Student: The target is a phosphoribulokinase/uridine kinase domain-containing protein from Jiulongibacter sediminis: MKEEIHIKSDYYELSKRLIELLGIKLEKDKPGQLVIGIGGESGSGKSVTAVCLSEYLKDLGIQNTVLHMDDYFHLPAADNHQNRLKTLDNVGPHEVNLELLAAHVDAFIGHEKTEGPVSDFHGNRFISKTLDFSKTQVLLVEGTYTLEIKNLDKRVFLTRSYNDTLKDRMARGREGFDPFIESVLEIEHQIISQYEDIADIVIDENFRPFEKQRKL

The starting design is a 65-residue minibinder: EERISRAEAYEVLLYLYPKYGFSPDDFFFFLYLVDDKFDKSGDDGEIPVEDFLEFVELMLRVRLQ

Folding the sequences together gives this model.
């Protein structure tokens, strides 16, 4: 059963609880201290979770940056869609320049300044932005496949699946059902669900975070 | 207190989507959140405009970060 969403309070309390559960202890004014990965399926709320946590950290005086996996695709969004139409074998982590994203995680650890991509979804292209990690204390990395990156200190996984969101909309008739899109989402689901096993924290559909019980 | 219908809220979100160039993934999530708000808190198919504007504010913060 899904509870009513109170957007401001739910994300504020989630961010507060995440900091507690992650055991975040940072040295004052020291860059390159912590990398947090935030993963989950398409439509699970990864970006919102990362941005709200980023804002909470800033309110605590902690300098941080969010990297979005959607900026790191090899192809612009419309081109990537066309590529998927050729074969569903194109759906997966190989669509993303995870090597570059991981290199930017390393740049954060090294306190470096570099250039990174930003997706212009409207223009169907990538543009460049400066990534200056010289004073950045915490890096947040959000995306469907980001938990594969090796140099993450903590891994957070959102458990909300496309079945939780798309099924409700189809039942109400608001969105047209497209079997191709469902096929893409199911392939992603099969790949992404495996990341729950490597997460340190999981977040349920009601914004309740839990530590994963790990076998040591 | 001003109120907004589900259809009016969708019109606003569909206007903002191409204007600010949201990722499809984020936009899909925001549609889900708004729809869920109407399902659980709607009165005669309407919610307070202030509640809807909280979603719009969050949506824009995510995009403009």
């Amino acid at each position: 059963m899904k509870e009513e969403i109170h957007i401001k309070s739910d994300y504020y309390e989630l961010s507060k609880r995440l900091i507690e559960l992650l055991g975040i202890k940072l040295e004052k004014d020291k860059p390159g201290q912590l990398v947090i990965g935030i993963g989950g399926e398409s439509g699970s709320g990864k970006s919102v979770t990362a941005v709200c946590l980023s804002e909470y950290l800033k309110d605590l005086g902690i300098q941080n940056t969010v990297l979005h996996m959607d900026d790191y695709f090899h192809l612009p969004a419309a081109d990537n869609h066309q590529n998927r139409l050729k074969t569903l074998d194109n759906v997966g982590p190989h669509e993303v320049n995870l090597e570059l994203l991981a290199a930017h995680v390393d740049a954060f650890i090294g306190h470096e300044k570099t250039e990174g991509p930003v997706s212009d979804f409207h223009g169907n292209r990538f543009i460049s932005k400066t990534l200056d990690f010289s004073k950045t204390q915490v890096l947040l990395v959000e995306g469907t496949y980001t938990l594969e990156i090796k140099n993450l200190d903590k891994r957070v996984f959102l458990t909300r699946s496309y079945n939780d969101t798309l099924k409700d909309r189809m039942a109400r008739g608001r969105e047209g059902f497209d079997p191709f899109i469902e096929s893409v989402l199911e392939i992603e689901h099969q790949i992404i669900s495996q990341y729950e096993d490597i997460a340190d924290i999981v977040i349920d559909e009601n914004f309740r975070p839990f530590e994963k019980q790990r076998k040591l | 207190e001003e109120r907004i219908s589900r259809a009016e809220a969708y019109e606003v979100l569909l206007y903002l989507y191409p204007k600010y160039g949201f990722s499809p993934d984020d936009f899909f999530f925001f549609l889900y959140l708004v729809d869920d708000k109407f399902d659980k808190s709607g009165d005669d198919g309407e919610i307070p405009v202030e509640d809807f504007l909280e979603f719009v504010e969050l949506m824009l913060r995510v995009r403009l970060q």

Where do they meet?

Tutor: The binder's second helix lies along the target's S42–V48 stretch and reaches target R160, R172 and R174. Its third helix covers target I7, V48 and V51. All structures and outcomes here are computed predictions, unconfirmed by experiment. Each trial alters the best design so far and is compared with it.

Student: Binder K40 hydrogen-bonds to the backbone of target K2 and E3, and S41 to target E4. How would K40E+S41F change engagement?

Tutor: It is predicted to weaken, so the starting design stays. E40 only grazes target I5, and F41 finds no lasting partner. Losing the hydrogen bonds and bringing a carboxylate toward an acidic stretch may both hurt.

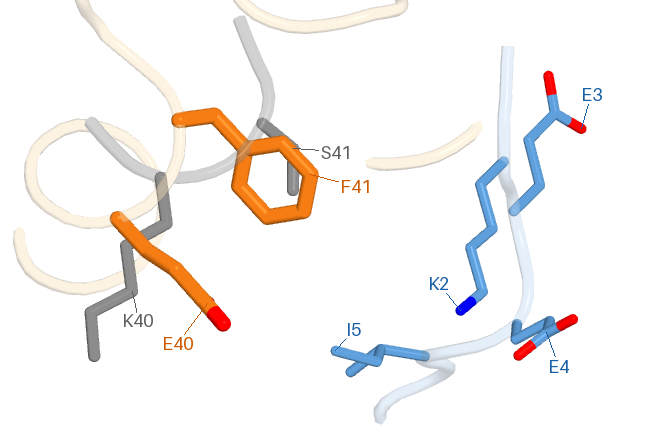
K40E+S41F near target K2, E3, E4 and I5, with old side chains gray, new ones orange and target residues blue. Dashes in these pictures mark polar contacts in a single prediction; the text follows the consensus of the predictions, so the two can differ.

Student: Binder Y10 hydrogen-bonds to target R174, and Y32 rests against target R160 and T165. Would Y10R+Y32S make the binder better?

Tutor: Probably, yes, and both carry forward. R10 hardly touches the target, but S32 hydrogen-bonds to target R160 and contacts Y162, while binder D36 gains a salt bridge to R160. The small serine may let the helix settle closer, though its effect is not isolated.

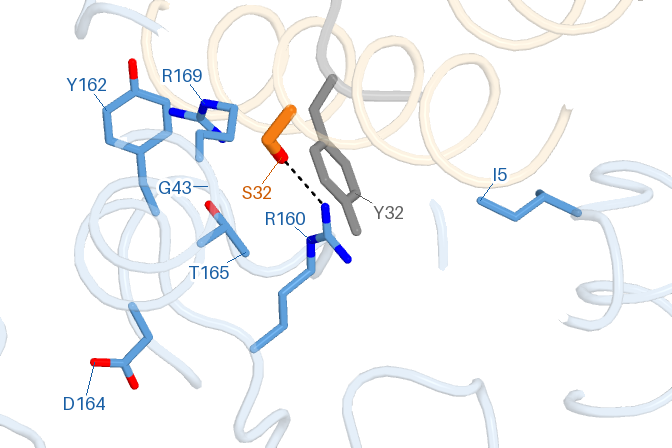
Y32S with target R160, Y162, T165 and R169.

Student: Binder D39 forms salt bridges with target R172 and R174, and F55 contacts target I5 and I7. Is D39Q+F55I a stronger or weaker binder?

Tutor: Weaker, by prediction. Neutral Q39 gives up the salt bridges, and I55 reaches only I7. Either loss could explain it.

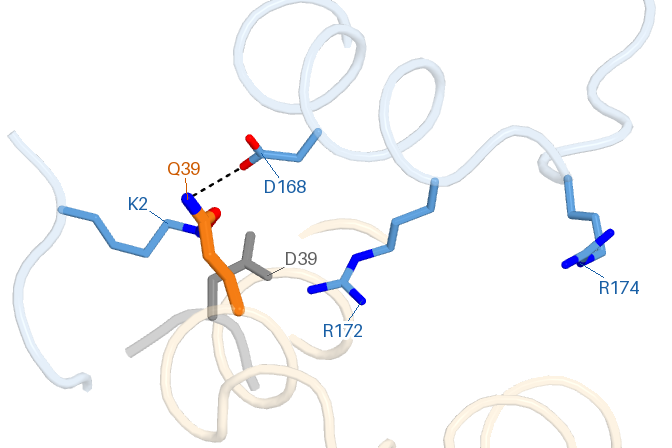
D39Q with target D168, R172 and R174.

Student: Binder R10 brushes target G176 and F177, while F28 sits against target Y162, F177 and I181. How would binding shift with R10A+F28M?

Tutor: It would likely weaken greatly. A10 has no steady partner. M28 keeps F177 but trades Y162 and I181 for target S42, G43 and L185, and binder S32 loses its backbone hydrogen bond to R160. That suggests a less well seated helix.

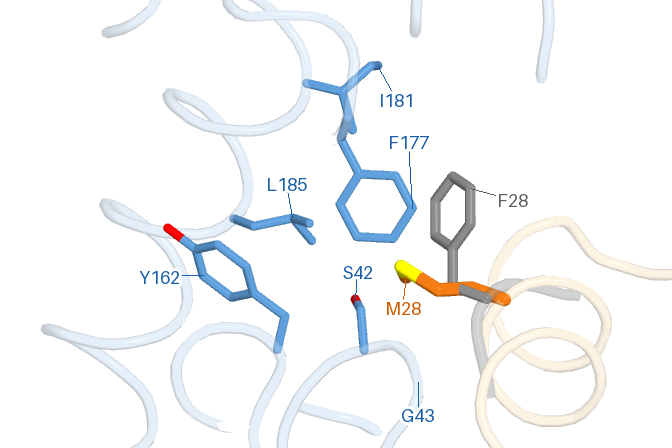
F28M with target S42, G43, Y162, F177, I181 and L185.

Student: Binder S23 hydrogen-bonds to target D70 and touches F121, and L33 contacts target I7. Does S23D+L33Y bind more tightly or more loosely?

Tutor: Far more loosely in the prediction. D23 puts a negative charge beside D70. Y33 reaches target D10, Y11 and F207, but the binder shifts and its D25 loses its bonds to target G43 and K46. Repulsion and added bulk are both plausible causes.

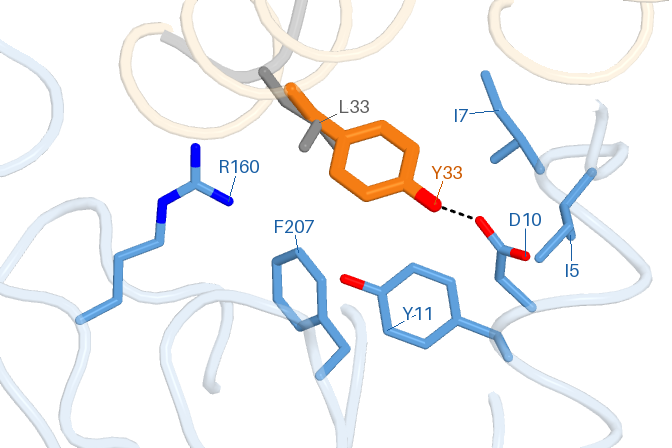
L33Y with target I7, D10, Y11 and F207.

Student: Binder D25 hydrogen-bonds to the backbone of target G43 and pairs with K46, while S23 bonds to target D70. What does S23P+D25F do to engagement?

Tutor: Predicted engagement drops sharply, and the binder cannot be placed reliably, so there are no new contacts to interpret. Glycine-rich loops beside a lysine often hold anions, so this one probably suits aspartate far better than phenylalanine. Proline also removes the serine's hydroxyl.

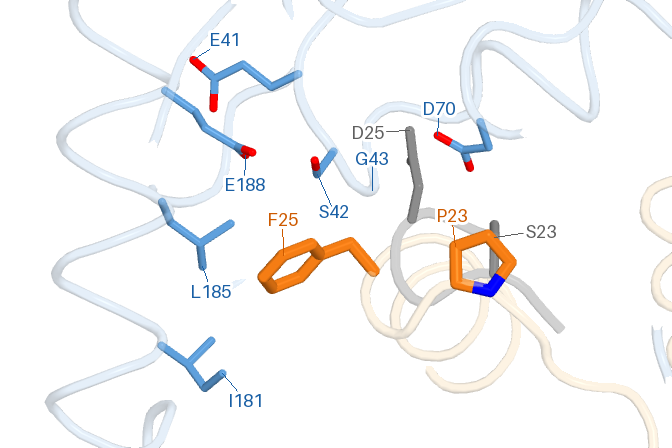
S23P+D25F with target E41, S42, G43 and D70.

Student: Binder L64 has no regular partner, and Q65 touches target V51. Would L64N+Q65H improve the binder?

Tutor: Probably, yes; both join the best design so far. N64 also stays clear of the target, while H65 contacts target V51 and V66 and hydrogen-bonds to S54. Histidine is the likelier contributor, offering a flat ring and polar nitrogens to a mixed surface.

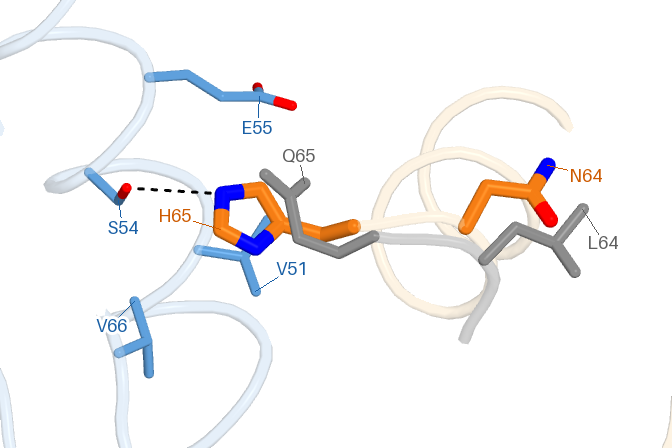
L64N+Q65H with target V51, S54, E55 and V66.

Student: Binder R6 lies near target R172 and R174, which share its charge, and R61 pairs with target E55. Is R6E+R61D stronger or weaker?

Tutor: Much weaker, as modelled, although E6 pairs with target R174 and D61 with target K8. Losing the bridge to E55 may matter, but the contacts do not explain so large a drop.

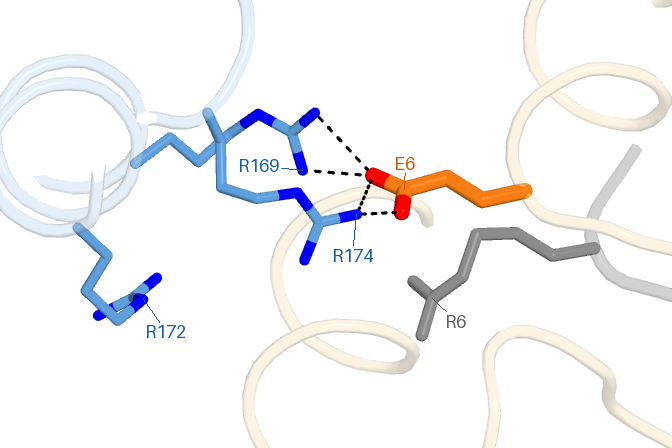
R6E with target R169, R172 and R174.

Student: Binder R6 still sits by those arginines, and E54 grazes target I7 and K8. How would binding respond to R6I+E54F?

Tutor: It would likely weaken greatly. I6 just brushes R174. F54 lies against I7 and K8, but binder K37 loses its bonds to target E4 and I5, and binder L58 leaves I7. The ring may displace more useful contacts.

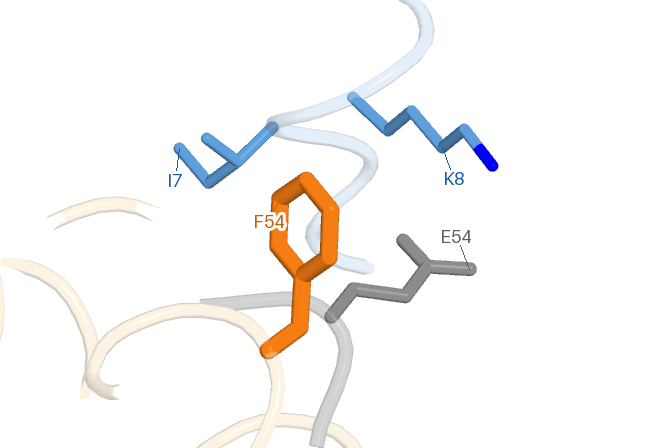
E54F with target I7 and K8.

Student: Binder L33 now contacts target I5, I7 and F207, and H65 engages target V51, V66 and S54. Is L33F+H65S tighter or looser?

Tutor: Predicted binding is much looser. F33 loses I5, S65 keeps only V51, and binder S32 loses its backbone bond to target R160. Phenylalanine may be too bulky here, and serine too short.

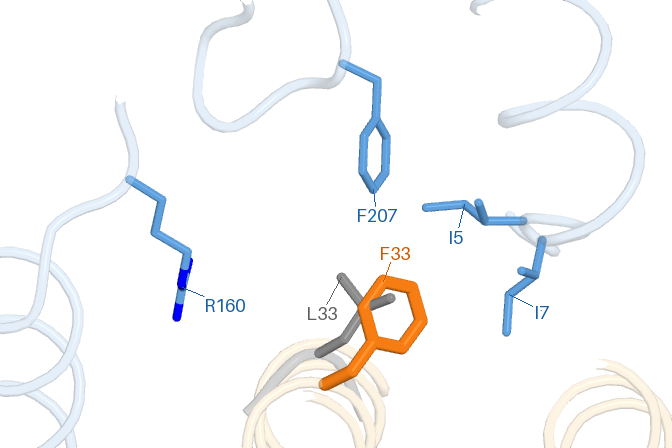
L33F with target I5, I7, R160 and F207.

Student: Binder K40 touches target I5 and hydrogen-bonds to N206, with L33 placed as before. How would L33F+K40E change engagement?

Tutor: It weakens greatly in the prediction. E40 lies near the like-charged target E3, and F33 again loses I5. Binder S32 and K37 also lose bonds. Both trials with F33 disturb S32, hinting that the ring unseats the helix.

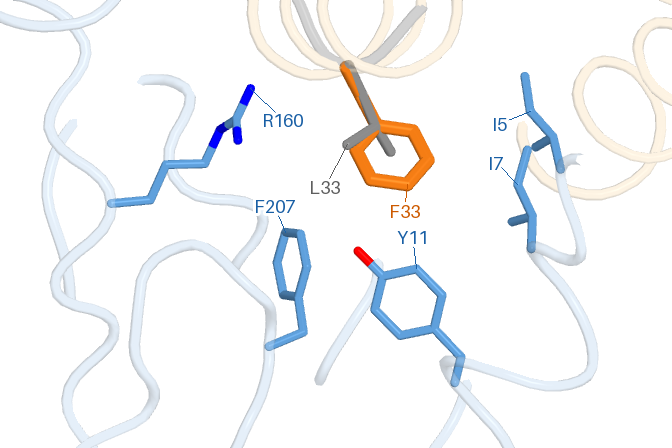
L33F with target I5, I7, Y11, R160 and F207.

Student: Binder P18 skims target H122, and F28 now only skims target G43 and F177. Would P18V+F28L be better?

Tutor: Probably, yes, and both are kept. V18 remains marginal, but L28 nestles among target Y162, F177, I181 and L185. Branched leucine seems to fit this hydrophobic patch better than a rigid ring or flexible methionine. Valine could also help by steadying the first helix.

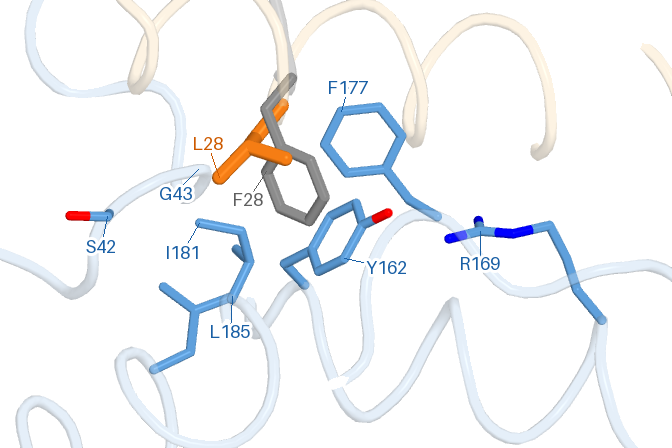
F28L with target Y162, F177, I181 and L185.

Student: Binder R6 rests against target R174, and L58 against target I7, Y11 and V48. Would you call R6E+L58F stronger or weaker?

Tutor: Weaker, as computed. E6 pairs with target R169 and R174, and F58 adds target K8 and C52. However, binder K37 loses its hydrogen bond to target I5, and binder V62 leaves target S47. The larger ring may push its neighbours away.

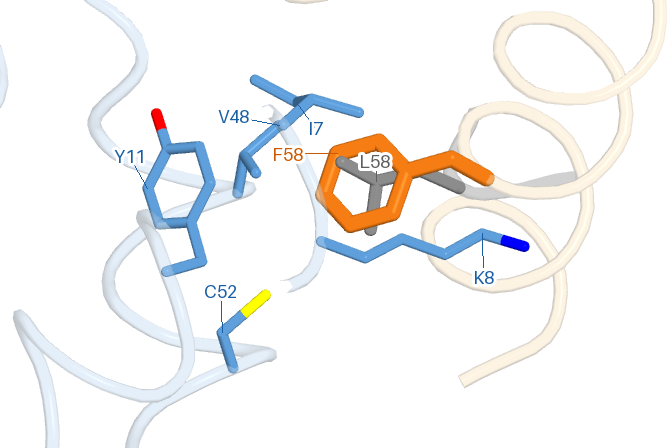
L58F with target I7, K8, Y11, V48 and C52.

Student: Binder P24 contacts target F121, and K40 target E3 and I5. Which way would P24Y+K40W move binding?

Tutor: It would likely weaken greatly. Y24 turns to target I181, binder L28 loses that same residue, and W40 finds no stable contact. Tyrosine may be competing for leucine's patch.

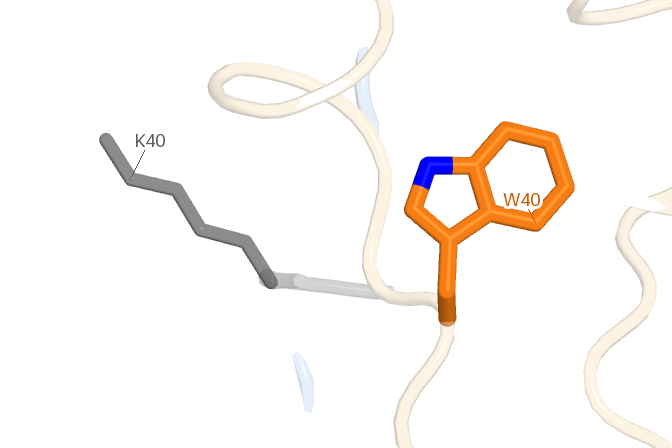
K40W, with the old binder laid onto the new pose and no target residue close enough to draw.

Student: Binder R10 is near target R169, and L58 contacts target I7, Y11 and V48. Does R10Y+L58I bind more tightly or more loosely?

Tutor: Neither; predicted binding is about the same, so the best design so far stands. Y10 has no steady partner, and I58 keeps I7 while exchanging Y11 and V48 for target K8. Both changes seem tolerated, unless they offset each other.

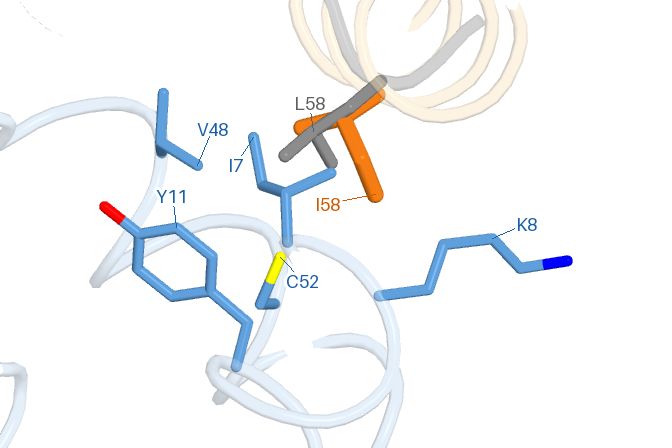
L58I with target I7, K8, Y11, V48 and C52.

Student: Binder F29 covers target G43, S44, G45, V48 and R160, and F30 touches target V48. How would F29A+F30Y affect engagement?

Tutor: Predicted engagement is essentially unchanged, and neither is kept. A29 touches only G43, and Y30 hardly reaches V48. Binder L33 gains target Y11, but the contacts do not really explain why losing the ring costs so little.

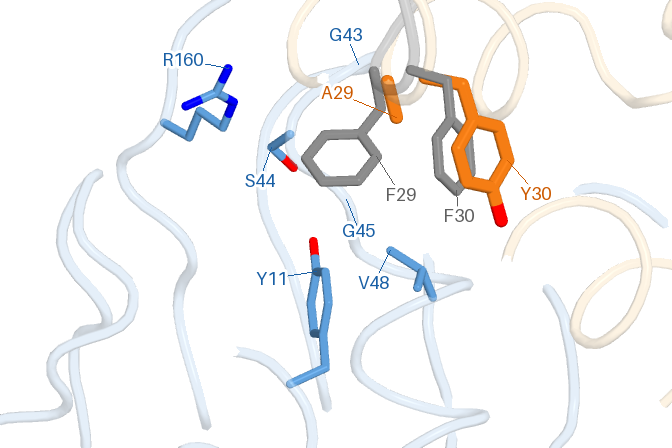
F29A+F30Y with target G43, S44, G45, V48 and R160.

Student: Binder R61 pairs with target E55, and H65 engages target V51, V66 and S54. Would R61H+H65I make a better binder?

Tutor: Probably not; it looks worse. H61 replaces the salt bridge with a hydrogen bond, and I65 has no lasting contact. Both changes plausibly loosen this end of the binder.

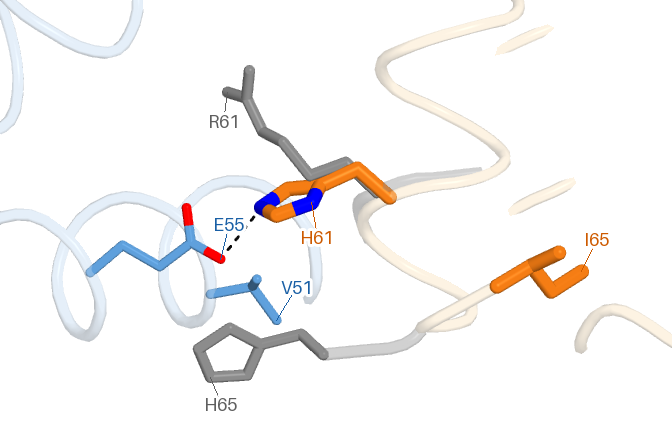
R61H+H65I with target V51 and E55, the old binder laid onto the new pose.

Student: Binder K37 pairs with target E4 and hydrogen-bonds to the backbone of I5, while F29 covers the target's glycine-rich loop. Is F29L+K37Q stronger or weaker?

Tutor: Weaker, by prediction. L29 keeps target G43, G45 and V48, while Q37 still touches I5 but loses both bonds. Since alanine appears tolerated at 29, losing the lysine is the likelier cause.

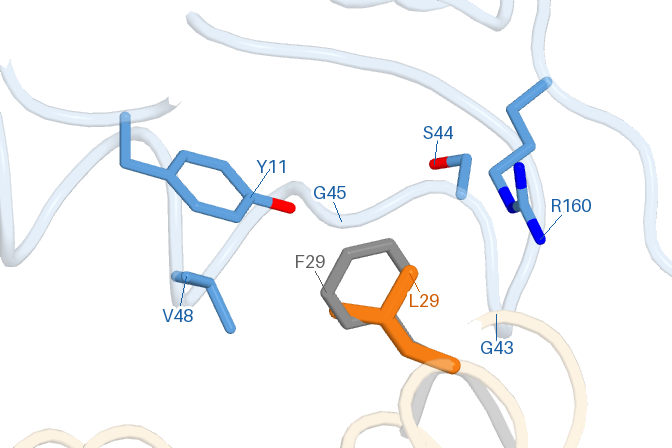
F29L with target G43, S44, G45, V48 and R160.

Student: Which design is best overall?

Tutor: The one carrying Y10R+P18V+F28L+Y32S+L64N+Q65H, predicted to bind far better than the start, with a confidently modelled interface: EERISRAEAREVLLYLYVKYGFSPDDFLFFLSLVDDKFDKSGDDGEIPVEDFLEFVELMLRVRNH

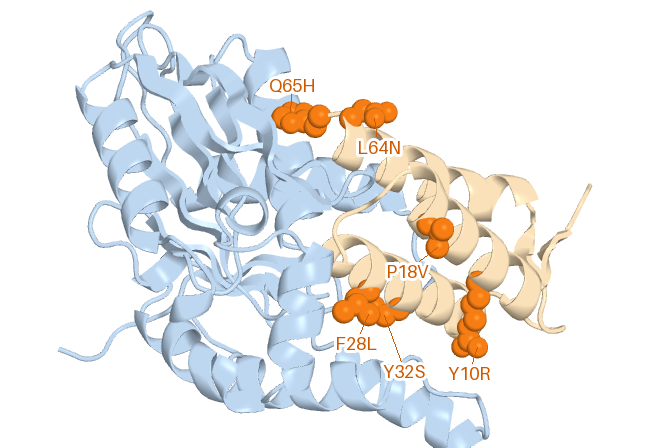
The final complex, with the target pale blue, the binder pale orange and side chains that differ from the start as orange spheres.

Student: What does this target want from a binder?

Tutor: Although the substitutions come in pairs, which leaves individual credit uncertain, the predictions favor a snug second helix with polar anchors. They favor binder S23 beside target D70, D25 at target G43 and K46, and a small polar S32 at target R160. Binder acids at 35, 36 and 39 meet target R169, R160 and R172, while binder K37 and R61 pair with target E4 and E55.

For packing, they favor leucine at binder 28 in the target's Y162, F177, I181 and L185 patch, and moderate aliphatic side chains at 33 and 58 against target I7. Histidine suits position 65, beside target V51, S54 and V66. Positions 10 and 29 look more forgiving.

They disfavor new aromatic bulk at binder 24, 25, 33, 40, 54 and 58, acids at 23 or 40 next to target acids, and replacing R6, despite its like-charged neighbours. Above all, they disfavor gaining new contacts at the expense of the existing anchors.